Nanobody design against a putative pre-16S rRNA nuclease

A glutamate on one strand of the target meets four side chains of the starting nanobody, drawn from its framework, CDR2 and CDR3. The target is a putative pre-16S rRNA nuclease from Eubacteriales, possibly just one domain of it. All structures here are computed, and the effect of each edit is inferred from a predicted interface, not measured.

Target sequence: MERILALDVGDKTVGLAISDELQIIVTTLNTIFRTSKLEDRDKLKEIIDQYGVKTLVVGLPKNMDGSLGPQAKKVKKYMDFMRKNIENIEIVYVDERLTTVSATRVLIDTNVRRENRKKYVDSIAANYILRTYLDMQRGKNGE

Starting nanobody: EVQLVESGGGVVQPGGSLRLSCVASRIILKDYSTAWYRQTPGNQRDWLATIDIFGDTYYADSVKGRFTVSRDNAKNTVYLQMNSLRPEDTALYYCRDRQYSYWGQGTLVTVSS

Predicted complex (target, then binder):
Amino acid sequence: MERILALDVGDKTVGLAISDELQIIVTTLNTIFRTSKLEDRDKLKEIIDQYGVKTLVVGLPKNMDGSLGPQAKKVKKYMDFMRKNIENIEIVYVDERLTTVSATRVLIDTNVRRENRKKYVDSIAANYILRTYLDMQRGKNGE
Amino acid sequence: EVQLVESGGGVVQPGGSLRLSCVASRIILKDYSTAWYRQTPGNQRDWLATIDIFGDTYYADSVKGRFTVSRDNAKNTVYLQMNSLRPEDTALYYCRDRQYSYWGQGTLVTVSS
Repeated sequence: MERILALDVGDKTVGLAISDELQIIVTTLNTIFRTSKLEDRDKLKEIIDQYGVKTLVVGLPKNMDGSLGPQAKKVKKYMDFMRKNIENIEIVYVDERLTTVSATRVLIDTNVRRENRKKYVDSIAANYILRTYLDMQRGKNGE
Repeated sequence: EVQLVESGGGVVQPGGSLRLSCVASRIILKDYSTAWYRQTPGNQRDWLATIDIFGDTYYADSVKGRFTVSRDNAKNTVYLQMNSLRPEDTALYYCRDRQYSYWGQGTLVTVSS
């Protein structure tokens, strides 16, 4: 199976996590610190090419009522650029309300407030997005 | 129980067209990505096309320009329009929900003279 790359797109950072070839183990990758869409695209493309990624799983922070708030619209706009400027990828959006990402971010924010938080928060969130996504697929098929 | 049912397969001559349908029950297709795959005997399922929650579409190079995926939210149905069919397009065609990985049972497409 191909590796899946998960993205947690923030205003200043893109958190990254990747699966192994069996889609069992999830590993965090170094966070992209956003500069420009083109530079960010180049960094993403390097990772995609290095690991043979065909699928990007992207967290989508919807409002509690399920509507798209300002942050979800920003995520979509950023990923529209990536979709148009990276070939041979599929993007799958995951509703973050179906994951522990929001609860995890709150816990991290309250417990890790300095340099450690900056390095952990986005990578941890991407990890939870990917673990939740893989669990949803495996739970339905493996039961 | 969630069900995805493919239909629209059949026998068609090279250069012909077919439109496949994937009708879902107990899952709302517009809330998740839906993808089309095909399988020939002895091989794994090959990804062909995806339509995401925003209606944006993605295609494998082998079908780009010939196949079009679309969705009708009112009918909870995803379509695969297949044009300029070739004998190598002969396969069992499946739709798949990308969130929970539900699969249909498949619909057979045969392209032969």

Numbering runs sequentially along each chain, with no antibody scheme. Edits are always to the binder, and each variant is built on and compared with the incumbent, the best design so far.

1. What does F54P/Y58R/R98K do? In CDR2, Phe54 lies against target Leu60, Leu68, Lys76 and Tyr93, and Tyr58 against target Arg83, Glu90 and Ile91. In CDR3, Arg98 forms a salt bridge with that glutamate, Glu90. The variant comes out far behind in the prediction, with no reliable binding geometry. Removing two rings and shortening the salt-bridge partner could each contribute.

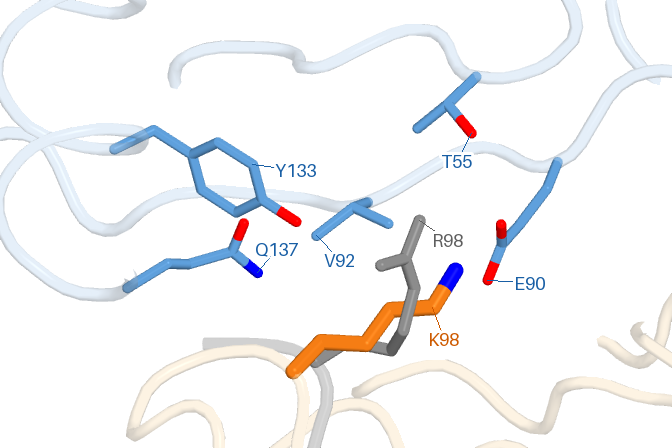
R98K overlaid on the earlier pose near target Thr55, Glu90 and Val92, with the old side chain gray, the new one orange and target residues blue. Each close-up shows one of several predicted models, with close polar atoms joined by dashes; only those that persist from model to model count as bonds in the text.

2. How does D56Y/Y58F/S101R fare? CDR2's Asp56 pairs with target Lys76 and Arg83, Tyr58 also touches Arg83, and CDR3's Ser101 meets target Gln137. The prediction puts it far behind and cannot place it convincingly. Tyrosine cannot make Asp56's salt bridges, which is one possible cause.

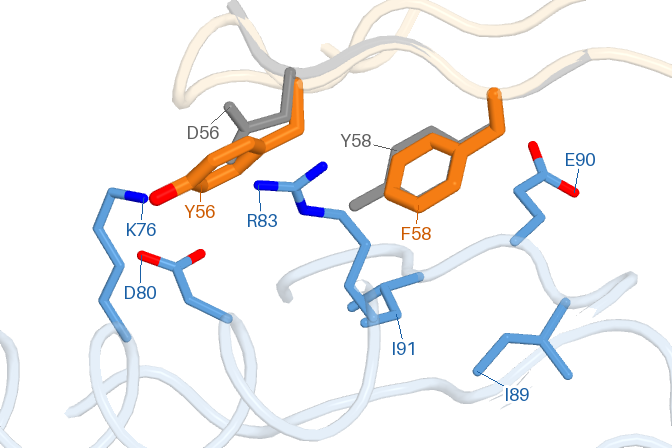
D56Y/Y58F overlaid on the earlier pose, with target Lys76, Arg83 and Glu90.

3. What follows from F54Q/S101P? Phe54 covers the target's two leucines, and Ser101 contacts target Gln137. This pair falls far behind, with an uncertain pose. Glutamine may suit the greasy patch poorly, or proline may constrain CDR3.

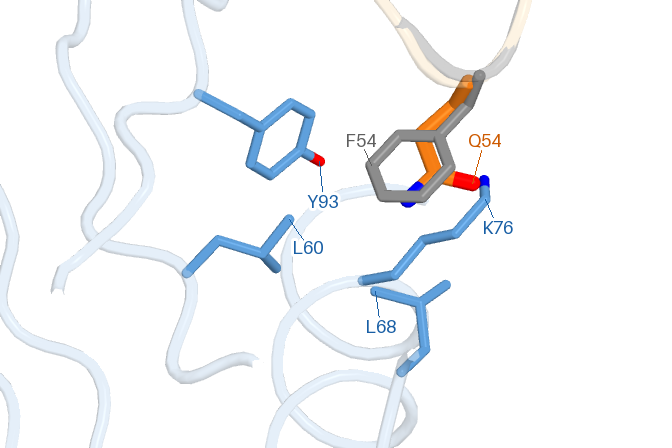
F54Q overlaid on the earlier pose, with target Leu60, Leu68, Lys76 and Tyr93.

4. And F54E/S101T at the same positions? Besides the leucines, Phe54 touches target Lys76, while Ser101 sits by target Gln137. Again the variant comes out far behind, without a dependable pose. Any attraction to the lysine may not repay burying a charge against leucines, though the threonine's part is unknown.

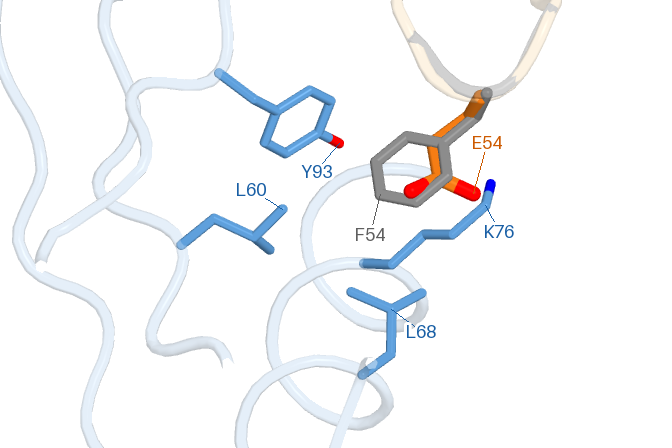
F54E overlaid on the earlier pose, with target Leu60, Leu68, Lys76 and Tyr93.

5. What happens in CDR3 with Q99Y/Y102E? Gln99 rests against target Met136, and Tyr102 against target Lys140. In the prediction the variant trails by a wide margin. Its placement is too uncertain for contacts to explain why.

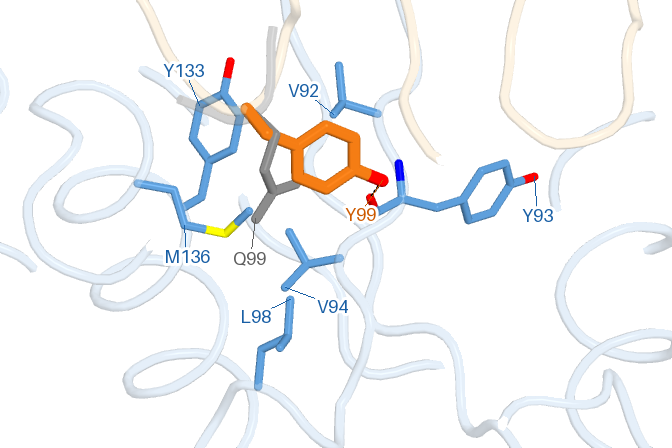
Q99Y with target Val94, Tyr133 and Met136.

6. What does Y58D do alone? Tyr58 lies across target Arg83, Glu90 and Ile91. The variant comes out ahead in the prediction and becomes the incumbent. Asp58 forms a salt bridge with Arg83 and a hydrogen bond to the Ile91 backbone, and binder Asp52 now pairs with Arg83 too. The shorter, acidic side chain probably lets CDR2 gather negative charge around this helix arginine.

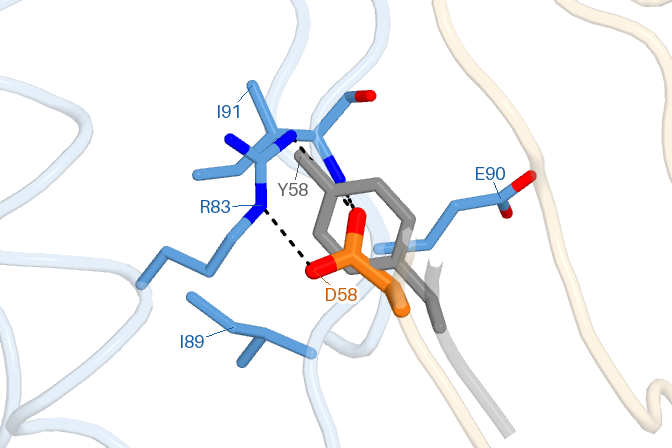
Y58D with target Arg83, Ile89, Glu90 and Ile91.

7. Where does I28T/D56E/Q99M land? CDR1's Ile28 has no consistent target contact, Asp56 bridges target Lys76 and Arg83, and Gln99 touches target Met136. It lands far behind, with no trustworthy pose. Glutamate keeps the charge but may reach too far, although this variant cannot separate the three edits.

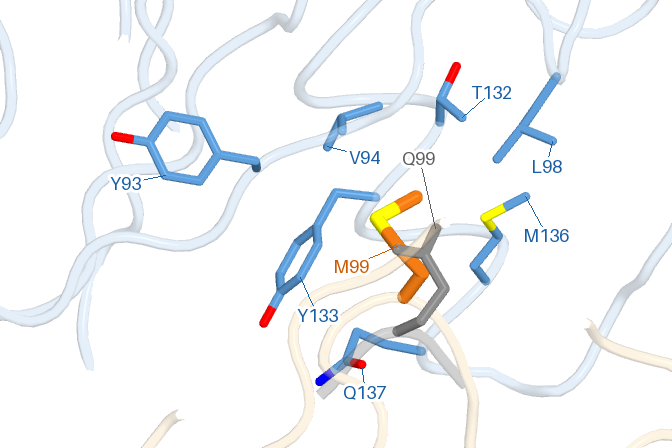
Q99M with target Val94, Tyr133 and Met136.

8. What about T57V/Q99M? CDR2's Thr57 only grazes target Arg83, while Gln99 touches target Met136 and makes a backbone hydrogen bond to target Gln137. The prediction puts this variant ahead, and both edits carry forward. Val57 remains peripheral, but Met99 keeps the old contacts and adds target Val94 and Tyr133. A flexible nonpolar chain plausibly suits that patch, though neither edit is tested alone.

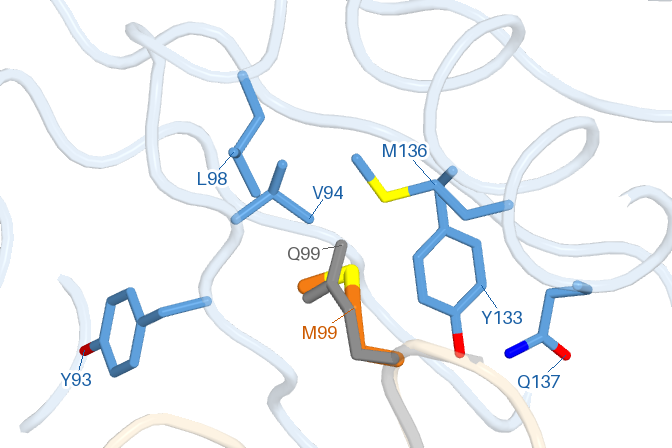
Q99M with target Val94, Tyr133, Met136 and Gln137.

9. How does I28T/Y100F/S101G compare? Ile28 makes no lasting contact, Tyr100 leans on target Met136, and Ser101 has a backbone hydrogen bond to target Lys140. It comes out ahead and is the new incumbent. Phe100 stays on Met136 and gains a backbone-to-backbone hydrogen bond with target Arg138. Gly101 just brushes the target, and Thr28 stays clear. Glycine's flexibility may help CDR3 settle, but the credit cannot be divided. With I28T and Q99M both accepted, D56E becomes the likeliest liability in variant 7.

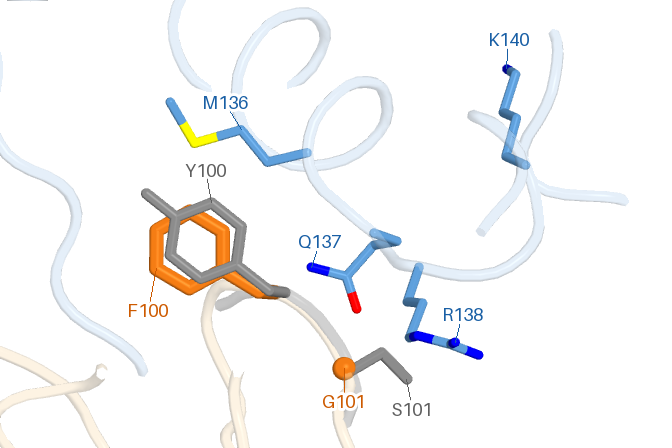
Y100F/S101G with target Met136, Gln137, Arg138 and Lys140.

10. What results from D56M/F100Y/Y102R? Asp56 holds its two salt bridges, Phe100 contacts target Met136 and Arg138, and Tyr102 lies against Arg138. The variant drops far behind in the prediction. Met56 touches target Arg83 without any charge pairing, Tyr100 lacks the backbone bond, and Arg102 finds no regular partner. Losses in both loops probably add up.

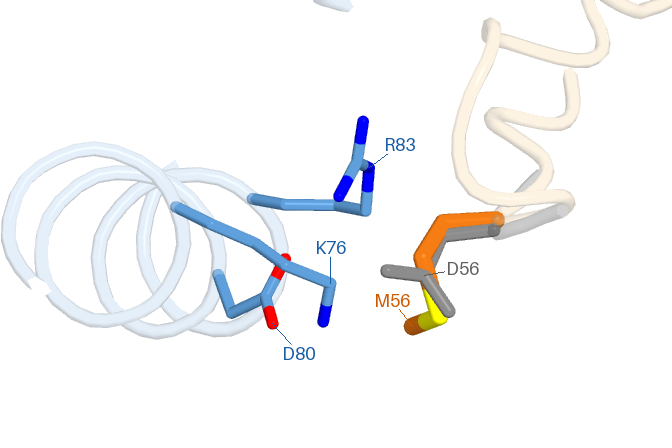
D56M with target Lys76, Asp80 and Arg83.

11. What does the single hydroxyl of F54Y change? Phe54 sits among target Leu60, Leu68, Lys76 and Tyr93. This variant comes out far behind. Tyr54 touches the same four residues, so the contacts do not explain the drop. The largely nonpolar pocket may lack room or a partner for the hydroxyl.

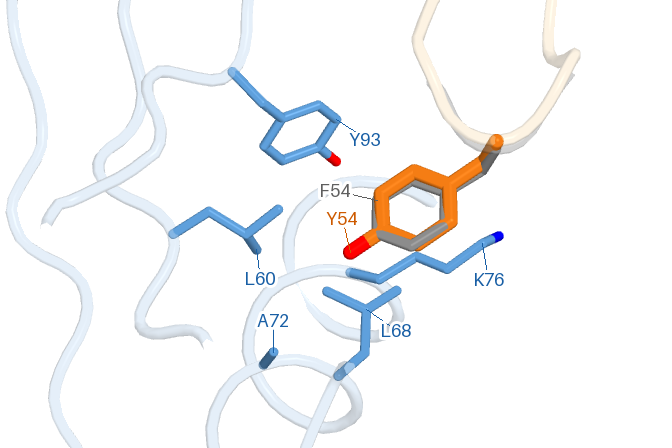
F54Y with target Leu60, Leu68, Ala72, Lys76 and Tyr93.

12. What is the effect of D52H/F100R/Y102I? CDR2's Asp52 pairs with target Arg83 and touches target Tyr93, Phe100 lies on target Met136, and Tyr102 on target Arg138. The prediction leaves it far behind. His52 keeps only Tyr93, and binder Asp56 also loses its bridge to Arg83. Arg100 merely skims the target, while Ile102 shifts to target Lys140. New hydrogen bonds from binder Tyr37 and Tyr59 apparently cannot offset these losses.

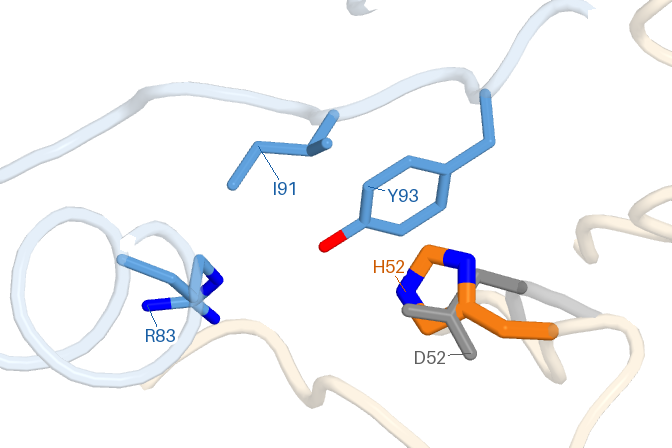
D52H with target Arg83, Ile91 and Tyr93.

13. How does CDR2 respond to F54R/D56Y? Phe54 occupies the target's leucine pocket, and Asp56 pairs with target Lys76 and Arg83. The variant finishes far behind, with no settled pose. Adding a positive charge and removing a negative one near Lys76 is probably unfavorable.

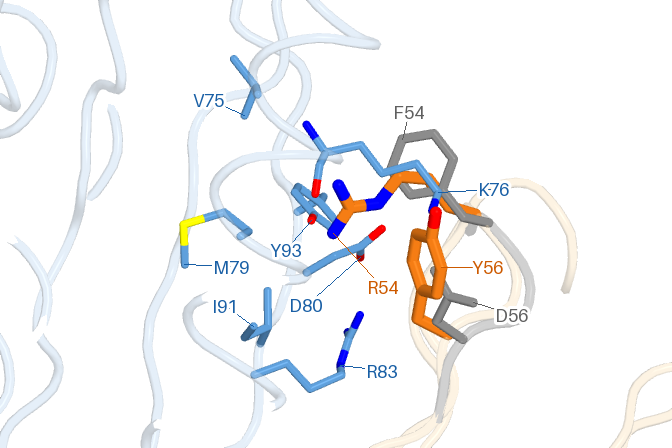
F54R/D56Y overlaid on the earlier pose, with target Lys76, Arg83 and Tyr93.

14. What comes of F54A/D56T/R96G? Phe54 and Asp56 share target Lys76, while CDR3's Arg96 has only a glancing contact with target Gln137. It too comes out far behind and cannot be placed reliably. The smaller residues would likely leave the pocket empty and the target's charges unpaired.

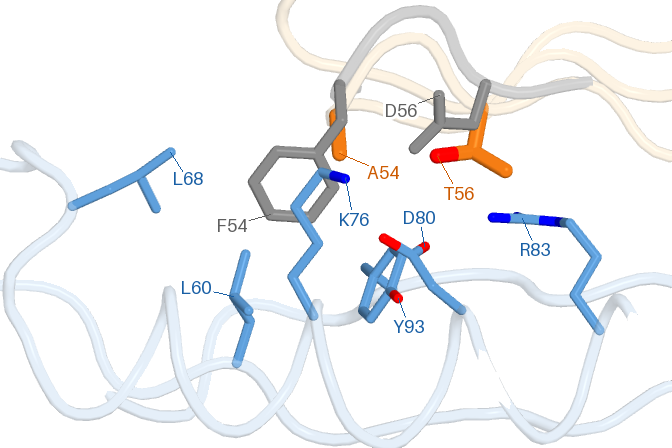
F54A/D56T overlaid on the earlier pose, with target Leu60, Leu68, Lys76 and Arg83.

15. What does F54S/G101A bring? Phe54 fills the pocket beside target Tyr93, and Gly101 lightly touches target Gln137 and Arg138. The prediction places it far behind, its pose unresolved. Serine's small polar side chain is the likelier cause, though alanine could also restrict CDR3.

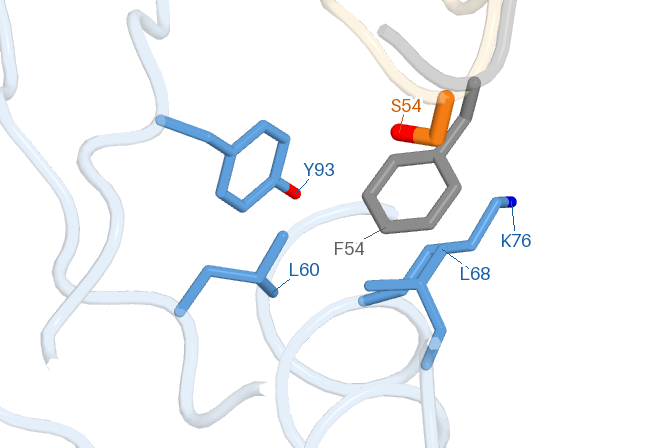
F54S overlaid on the earlier pose, with target Leu60, Leu68, Lys76 and Tyr93.

16. How does F54Q/D56Y/G101Q perform? Phe54 contacts the target's leucines, Asp56 its Lys76 and Arg83, and Gly101 skirts its Gln137. Far behind is where it comes out, with no credible pose. Giving up both the pocket ring and the acid may be enough to explain this.

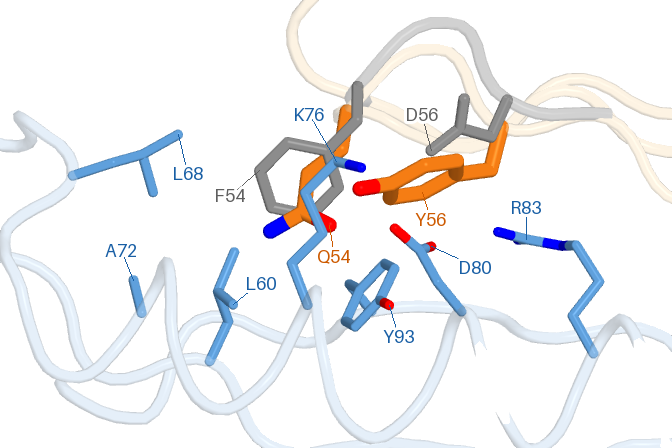
F54Q/D56Y overlaid on the earlier pose, with target Leu60, Leu68, Lys76 and Arg83.

17. What happens with T50Y/F54Y? CDR2's Thr50 hydrogen-bonds to target Glu90, and Phe54 sits in the leucine pocket. The variant comes out far behind in the prediction, with a doubtful pose. F54Y is already costly alone, and a bulky Tyr50 may also crowd Glu90.

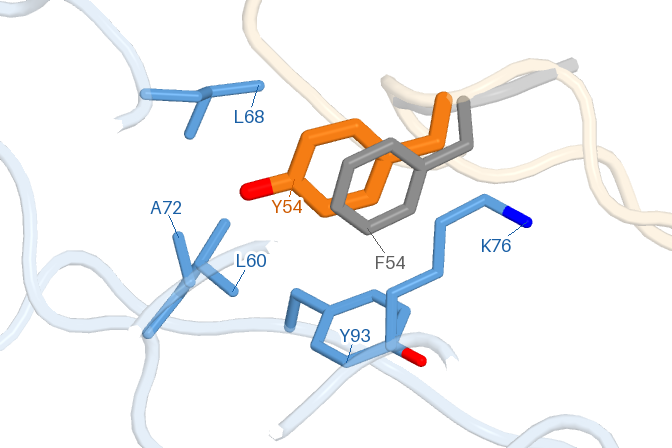
F54Y with target Leu60, Leu68, Ala72, Lys76 and Tyr93.

The best design overall is variant 9, which carries I28T/T57V/Y58D/Q99M/Y100F/S101G. It comes out far ahead of the start, and its interface is predicted with confidence.

Final nanobody: EVQLVESGGGVVQPGGSLRLSCVASRITLKDYSTAWYRQTPGNQRDWLATIDIFGDVDYADSVKGRFTVSRDNAKNTVYLQMNSLRPEDTALYYCRDRMFGYWGQGTLVTVSS

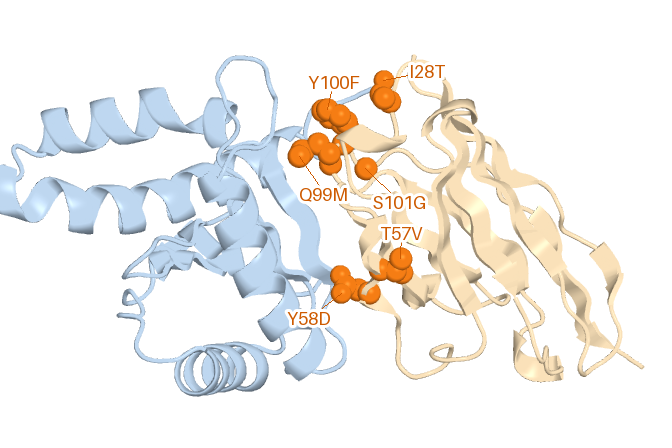
The final complex, with the target pale blue, the binder pale orange and side chains that differ from the start as orange spheres.

What does this target want? In CDR2, the predictions favor phenylalanine at binder position 54, against target Leu60, Leu68, Lys76 and Tyr93. They also favor aspartates at 52, 56 and 58 around target Arg83, with Asp56 reaching Lys76 as well. Only the preferences at 54 and 58 rest on single edits. Target Glu90 is held by binder Trp47, Thr50 and Arg98, none of which is changed alone.

In CDR3, the favored combination is nonpolar Met99 against target Val94 and Met136, Phe100 against Met136, a small Gly101, and Tyr102 against target Arg138, with backbone hydrogen bonds along this stretch of the target.

The predictions argue against replacing Phe54, even with tyrosine. Less certainly, since other edits accompany these changes, they discourage removing the acid at 52 or 56, lengthening it at 56, or putting bulk at 50.